# Designing an antibody against Serratia DNA polymerase II

The binder covers a mostly helical surface of DNA polymerase II from Serratia, where charged and polar side chains lie among hydrophobic ones. The target sequence may represent just one domain of the protein.

Target: MSFNLANKTKEEMDKIYVDKEAAGVAFKERYYQPVIAEQVAASQPPHLQDYFFERLKVHRAYSKTLGRIAPPQEERK

Starting antibody Fv: VH: QVQLKESGPGLVAPSQSLSITCTVSGFSLTSYRVNWIRQPPGKGLEWLGMIRAGGTTRYNSALKSRLSITKDNSKSQVFLKMNSLQTDDTARYYCARGGPPKKGDKAFDYWGQGTLVTVSA VL: DIQMTQTTSSLSASLGDRVTISCRASHDIDDDLNWYQQKPDGTLKLLIYYADDLESGVPSRFSGSGSGTDYSLTISNLEQEDVATYFCQQGYSSQLTFGGGTKLEIK

A model of the two together, with the target as the first chain:
């Protein structure tokens, strides 16, 4: 039995992608970049949207532990 | 201006079905989730369920078998249906918007005025 | 399900007072606790989210505190417009639940 990445199921790969997308939302929120979590969730497979929000909660909580970042003043350059 | 407004039947007989419409303005149903909450007279608040921007739903597990939440994004309307009404389903029914992304997705930042539904023989 | 308990159902205080409303969760909810104000006409508004973050447009005399299972809403310098019922609500579980409410009246 192989344990390398080439043997991951489609469902396992989809969950990894969804988790990365949730992490991306938390990152953009922390850096005050444009993002709407509900729209990102809507682009995920329907059966993984609950999982998306579970992961987003984890990534948001981690982001809070990293301290506050001041809003940028020059995002339109 | 973000607004939500419930429209329901007022009076319903026991064993019938309840249908309530939440009409929203000032935001898109493709960007925010909407929740349903009820409050029996003189009592507290009970969460019923919600529908996400993408259309998936979650329900209060105690009521799940009787509830259906749907929406029409183009009409800015969210629909609550509840089957097999009994007198203890008498309550004020509210719709409420899920909070913006940085407040988490489970705070209710804008509420409708609520609509009273009385279940009486 | 996570039970939310507000042991004080009714509270009476004077204008200018500092009042504290308590909320206890049956399980640790990791600061995922919101506070709402319900005016006598039934209208509801969010006051505090994530235990201590003040909602935009809410007066700074409102503040939230707590962690784990124990949370509080504090209203400093009580005003007549604060006559309302206050509800806590947890967002930690996928099954959202509210406290029973605390009705605040002014003497």
């Amino acid at each position: 039995m192989s344990f390398n990445l080439a043997n991951k199921t489609k469902e396992e790969m989809d969950k990894i992608y969804v988790d990365k997308e949730a992490a991306g939302v938390a990152f953009k929120e922390r850096y005050y970049q444009p993002v709407i979590a509900e729209q990102v969730a809507a682009s995920q497979p329907p059966h993984l949207q609950d999982y998306f929000f579970e992961r987003l909660k984890v990534h948001r909580a981690y982001s809070k532990t990293l301290g506050r970042i001041a809003p940028p003043q020059e995002e339109r350059k | 201006q973000v607004q939500l407004k419930e429209s329901g039947p007022g009076l319903v007989a026991p064993s019938q079905s309840l249908s309530i419409t939440c009409t929203v303005s000032g935001f898109s149903l493709t960007s925010y989730r909407v929740n349903w909450i009820r409050q029996p007279p003189g009592k507290g608040l009970e969460w019923l369920g919600m529908i996400r921007a993408g259309g998936t739903t979650r329900y209060n597990s105690a009521l799940k078998s009787r509830l259906s939440i749907t929406k029409d994004n183009s009409k800015s309307q969210v629909f609550l249906k509840m089957n097999s009404l009994q007198t203890d389903d008498t309550a004020r029914y509210y719709c409420a918007r899920g909070g913006p992304p940085k407040k988490g997705d489970k705070a209710f930042d804008y509420w409708g005025q609520g609509t009273l539904v009385t279940v009486s023989a | 399900d996570i039970q939310m308990t507000q042991t004080t159902s009714s509270l009476s205080a004077s204008l200018g007072d500092r009042v504290t409303i308590s909320c206890r969760a049956s399980h640790d909810i990791d600061d995922d606790l919101n506070w709402y104000q319900q005016k006598p006409d039934g209208t509801l508004k969010l006051l505090i989210y994530y235990a201590d973050d003040l909602e935009s447009g809410v007066p700074s005399r409102f503040s939230g505190s707590g962690s784990g299972t124990d949370y509080s809403l504090t209203i400093s310098n009580l005003e007549q417009e604060d006559v309302a019922t206050y509800f806590c609500q947890q967002g930690y579980s996928s099954q959202l639940t509210f406290g029973g409410g605390t009705k605040l009246e002014i003497k």

Every structure and outcome here comes from comparing computed models, and nothing is measured. Binder residues carry H: for the heavy chain or L: for the light chain, while target residues have no prefix. Numbering runs sequentially along each chain. Each design is made from the current lead and compared with it, beginning with the starting Fv, which has no reliable placement on the target.

1. H:R52->A trims a CDR-H2 arginine, whose contacts are unknown, to a methyl group. Is this variant likely to gain or lose affinity? Prediction: likely to lose it. Alanine gives up both reach and positive charge, but the placement stays uncertain, so no contact explains the loss.

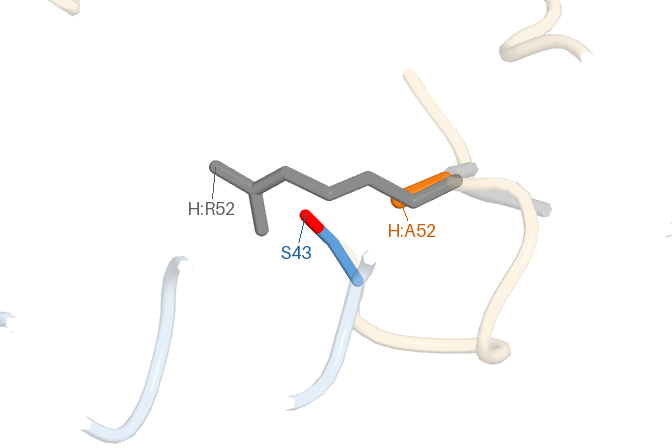
H:R52->A near target S43, with the old binder laid onto the new pose, the old side chain gray, the new one orange and the target blue. Throughout, dashed lines are the polar contacts of just the one model drawn; the text goes by what most predictions agree on, which may be fewer bonds.

2. H:T30->Q/L:D32->Q/L:D53->N puts amides at positions with no known partners in CDR-H1, CDR-L1 and CDR-L2. Is binding tightened or loosened? Prediction: loosened, by the look of it. The pose remains unsettled. Removing negative charges may cost attraction to basic target residues, though no substitution can be blamed individually.

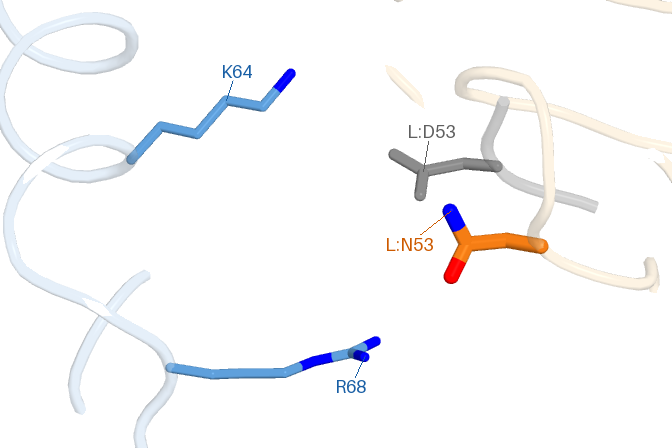
L:D53->N with target K64 and R68.

3. H:S31->Y/H:D105->S adds a ring to CDR-H1 and removes an acid from CDR-H3. Does it render the binder less effective? Prediction: yes, less effective. Without a dependable pose, added bulk and lost charge are both plausible causes.

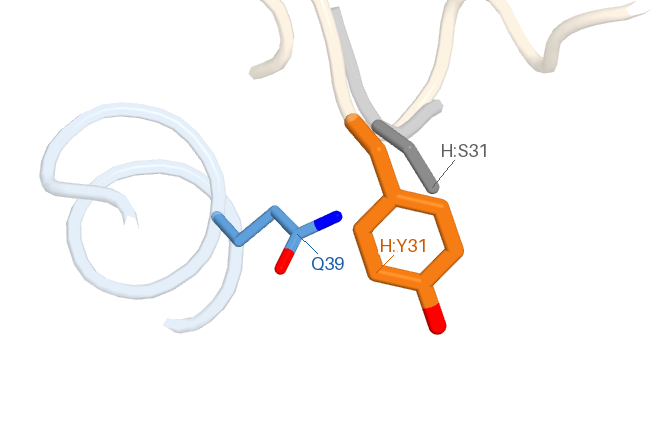
H:S31->Y near target Q39, with the old binder overlaid on the new pose.

4. H:G54->F/H:R58->Q/H:P101->K replaces a flexible glycine and an arginine in CDR-H2, along with a rigid proline in CDR-H3. Is the binder weaker or stronger? Prediction: weaker. Loop shape and charge placement could both change, but there are no trustworthy contacts to consult.

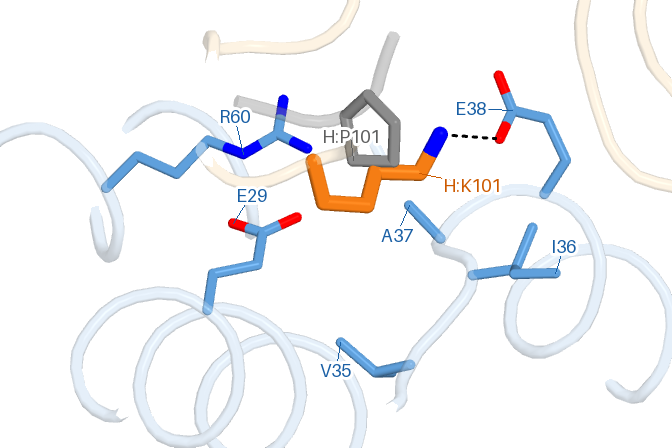
H:P101->K with target E29, V35, I36, A37, E38 and R60.

5. H:R33->N/H:A53->Y/L:Y92->H removes a CDR-H1 charge, enlarges a CDR-H2 alanine and swaps a CDR-L3 ring. Is affinity likely to rise or fall? Prediction: likely to fall. The binder still finds no definite position, leaving the cause open.

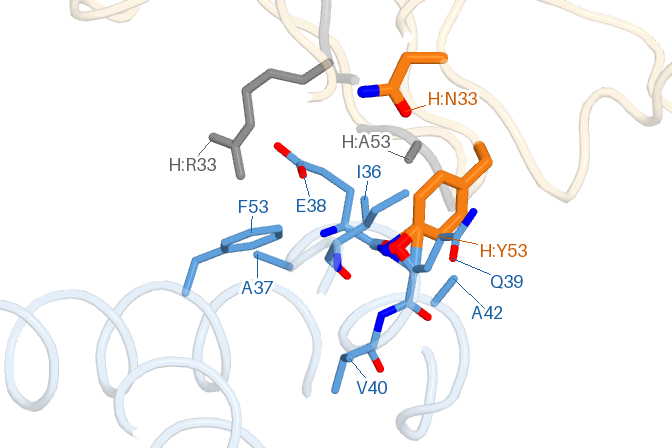
H:A53->Y/H:R33->N with target I36, A37, E38, Q39, V40, A42 and F53.

6. L:Y50->V exchanges a CDR-L2 tyrosine for a small branched side chain. Does binding tighten or loosen? Prediction: seemingly neither. The ring appears to contribute little in this background, and the substitution is not kept.

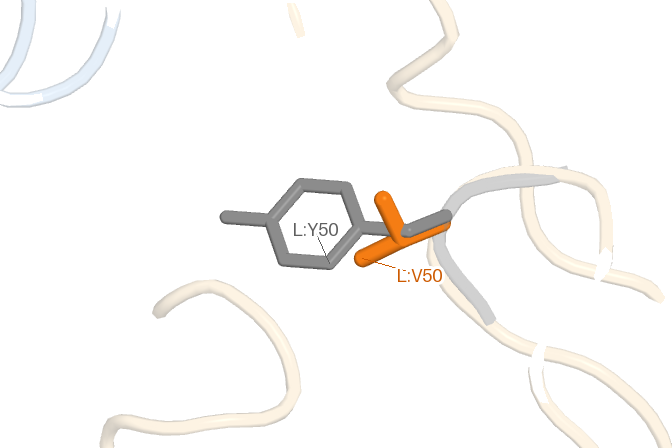
L:Y50->V, with the old binder overlaid on the new pose and no target residue close enough to draw.

7. L:D32->H replaces a CDR-L1 acid with a largely neutral ring. Does this make the binder less effective? Prediction: yes, less effective. No contacts can be assigned, but the result suggests that aspartate is useful here, which also fits design 2.

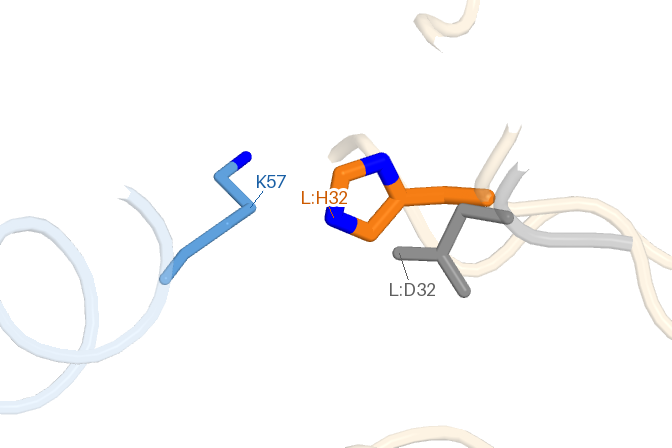
L:D32->H with target K57.

8. H:R33->N, now alone, shortens and neutralizes the CDR-H1 arginine. Weaker or stronger? Prediction: weaker. Although the pose is unresolved, this isolates a cost at H:33, probably from lost charge or reach.

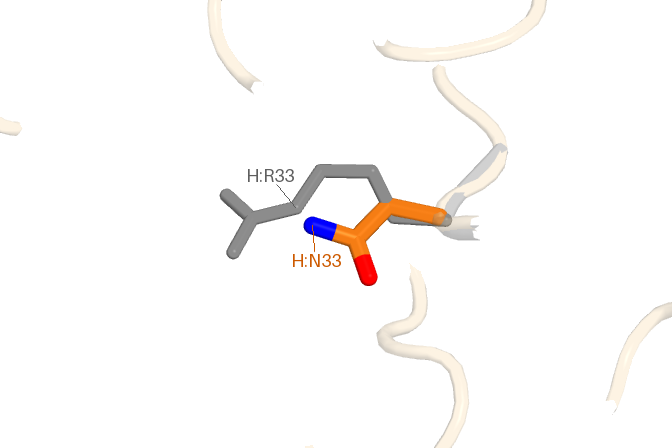
H:R33->N, with the old binder overlaid on the new pose and no target residue within drawing range.

9. H:T30->H/H:R33->Y/H:T56->W brings aromatic rings into CDR-H1 and CDR-H2. Is the variant likely to gain or lose affinity? Prediction: likely to lose it. The rings yield no settled interface. Losing H:R33 may again contribute, although its effect cannot be separated here.

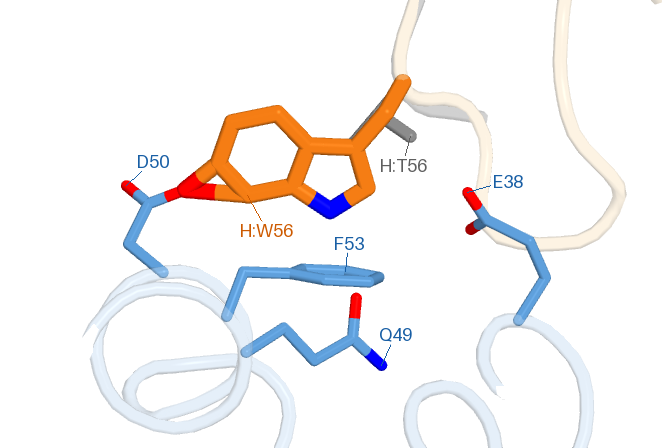
H:T56->W near target E38, Q49, D50 and F53, with the old binder overlaid on the new pose.

10. H:P101->T frees the CDR-H3 backbone from a proline ring. Is binding tightened or loosened? Prediction: neither, it seems. Proline looks dispensable here, though the placement remains doubtful. The starting Fv is still the current lead.

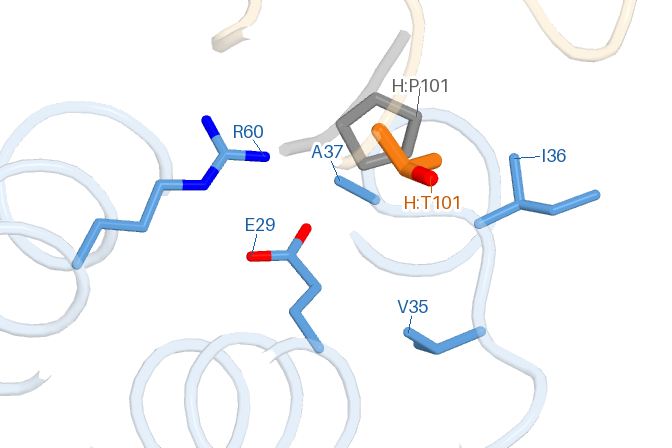
H:P101->T with target E29, V35, I36, A37 and R60.

11. H:D105->E lengthens a CDR-H3 acid, whose partners are unknown, by one methylene. Does it render the binder less effective? Prediction: no, more effective. A credible pose emerges, with H:E105 forming a salt bridge to R60 and resting against F53 and E38. The extra reach probably helps it pair with R60, outweighing the nearby like charge of E38. This becomes the current lead.

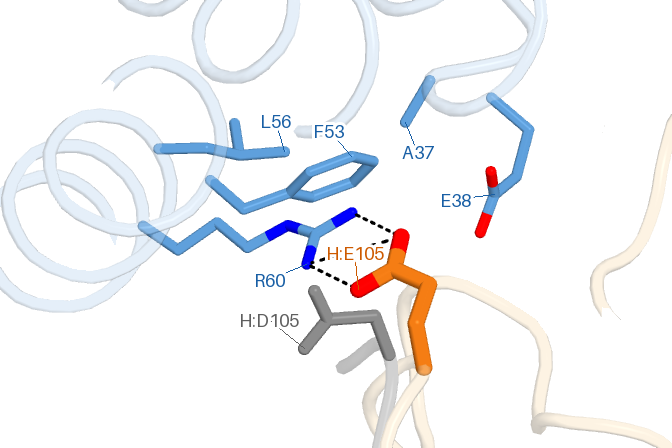
H:D105->E with target A37, E38, F53, L56 and R60.

12. H:R52->Y/H:P101->K replaces an arginine that forms a salt bridge with D50 and a proline that lies against E29. Is this binder weaker or stronger? Prediction: weaker. The pose becomes unreliable again, and this pair alone cannot tell us which substitution is responsible.

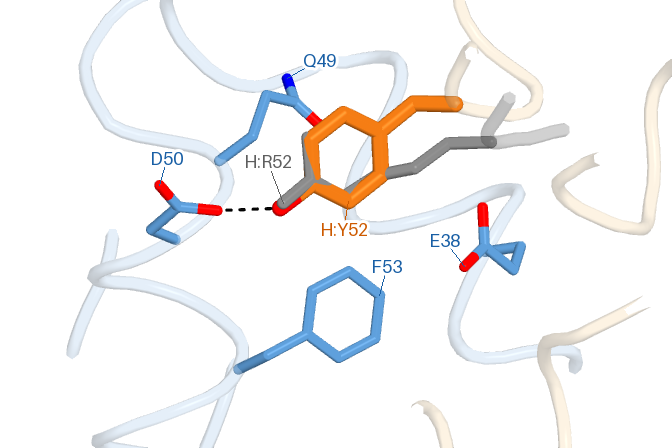
H:R52->Y with target E38, Q49, D50 and F53.

13. H:P101->K changes only the proline beside E29. Is affinity likely to be gained or lost? Prediction: likely lost. Lysine might seem suited to an acidic neighbour, yet it is enough to unsettle the pose in this background, and no contact explains why. Design 11 remains the current lead.

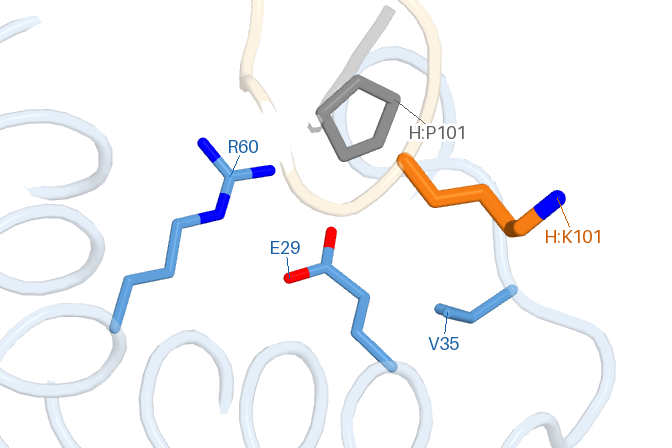
H:P101->K with target E29, V35 and R60.

14. H:R52->Y/H:P100->S replaces the arginine paired with D50 and a CDR-H3 proline that has no consistent target contact. Is binding tightened or loosened? Prediction: greatly tightened, by the look of it. H:Y52 hydrogen-bonds to D50 and lies against Q49 and F53. H:R58 gains contact with D50 and a hydrogen bond to the P46 backbone, while H:P101 eases off E29. H:S100 finds no regular partner. Tyrosine plausibly suits this partly aromatic, partly polar patch, and serine may relax the loop, but neither is tested alone. Both carry forward in the current lead.

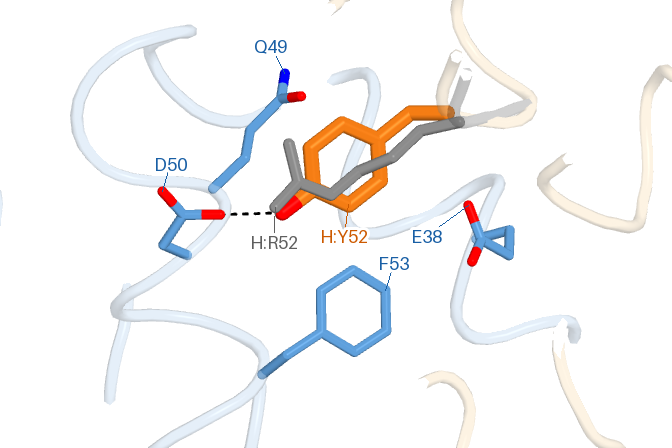
H:R52->Y with target E38, Q49, D50 and F53.

15. H:P101->K/H:K102->M/L:Y92->D alters CDR-H3 and CDR-L3. The proline only grazes E29 and R60, the old lysine has no lasting contact, and the tyrosine just brushes K57. Does the change make the binder less effective? Prediction: no, more effective. H:K101 lies against E29 and makes a backbone hydrogen bond to R60, while H:M102 rests along R60 and K64. L:D92 forms a salt bridge with K57 as L:D30 loses its own, and L:D53 gains one with K64. Better packing and charge matching probably share the credit. Given design 13, lysine at H:101 may depend on its surroundings or be offset by its companions. This becomes the current lead.

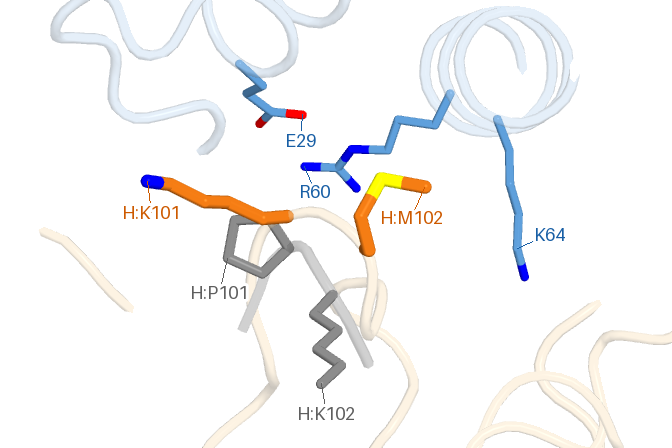
H:P101->K/H:K102->M with target E29, R60 and K64.

16. H:E105->G removes the CDR-H3 side chain that touches F53 and pairs with R60. Weaker or stronger? Prediction: much weaker. Glycine keeps no regular contact with the target. Elsewhere, the hydrogen bonds from H:T30 to Q39 and from H:T56 to Q49 disappear, and H:S31 trades contact with I36 for a hydrogen bond to Q39. The glutamate thus seems to help position the other heavy-chain loops, and it is retained.

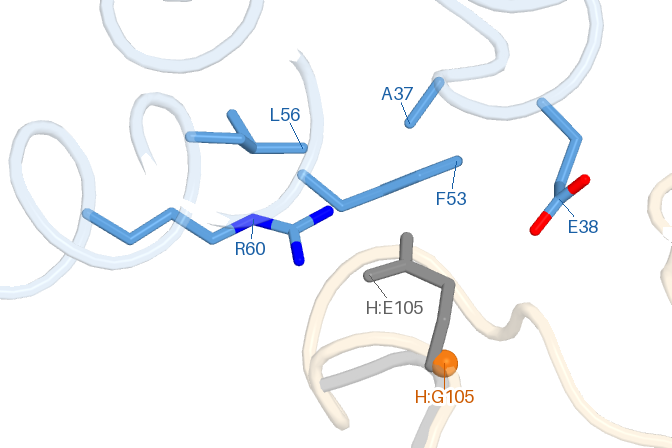
H:E105->G with target A37, E38, F53, L56 and R60.

The best overall is design 15, which carries H:R52->Y/H:P100->S/H:P101->K/H:K102->M/H:D105->E/L:Y92->D. Its interface is modelled with confidence, and its predicted binding is far better than that of the starting Fv.

Final sequence: VH: QVQLKESGPGLVAPSQSLSITCTVSGFSLTSYRVNWIRQPPGKGLEWLGMIYAGGTTRYNSALKSRLSITKDNSKSQVFLKMNSLQTDDTARYYCARGGSKMKGEKAFDYWGQGTLVTVSA VL: DIQMTQTTSSLSASLGDRVTISCRASHDIDDDLNWYQQKPDGTLKLLIYYADDLESGVPSRFSGSGSGTDYSLTISNLEQEDVATYFCQQGDSSQLTFGGGTKLEIK

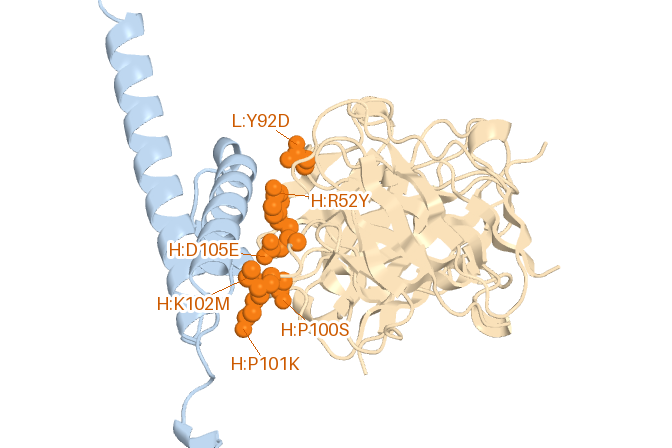
The whole final complex, with the target pale blue, the binder pale orange and side chains that differ from the start as orange spheres.

What does this target want from a binder? The predictions favor a long acid at H:105, reaching R60 while lying against F53. They also favor light-chain acids facing the target's lysines, with L:D32 and L:D92 at K57 and L:D53 at K64. The target's acids are met by arginines, H:R33 at E38 and H:R58 at D50.

Around these charge pairs, the favored model places tyrosine at H:52 against Q49, D50 and F53, and a flexible, nonpolar methionine at H:102 along R60 and K64, although each succeeds in company with other substitutions. Small residues complete the interface: H:T30 at Q39, H:S31 at I36, H:A53 at E38 and H:T56 at Q49.

The predictions argue against shortening H:E105, neutralizing H:R33 or L:D32, and introducing lysine at H:101 without accompanying changes. Combinations that put bulky rings at the small CDR-H1 and CDR-H2 positions also fare worse, though they are tried only in the starting Fv.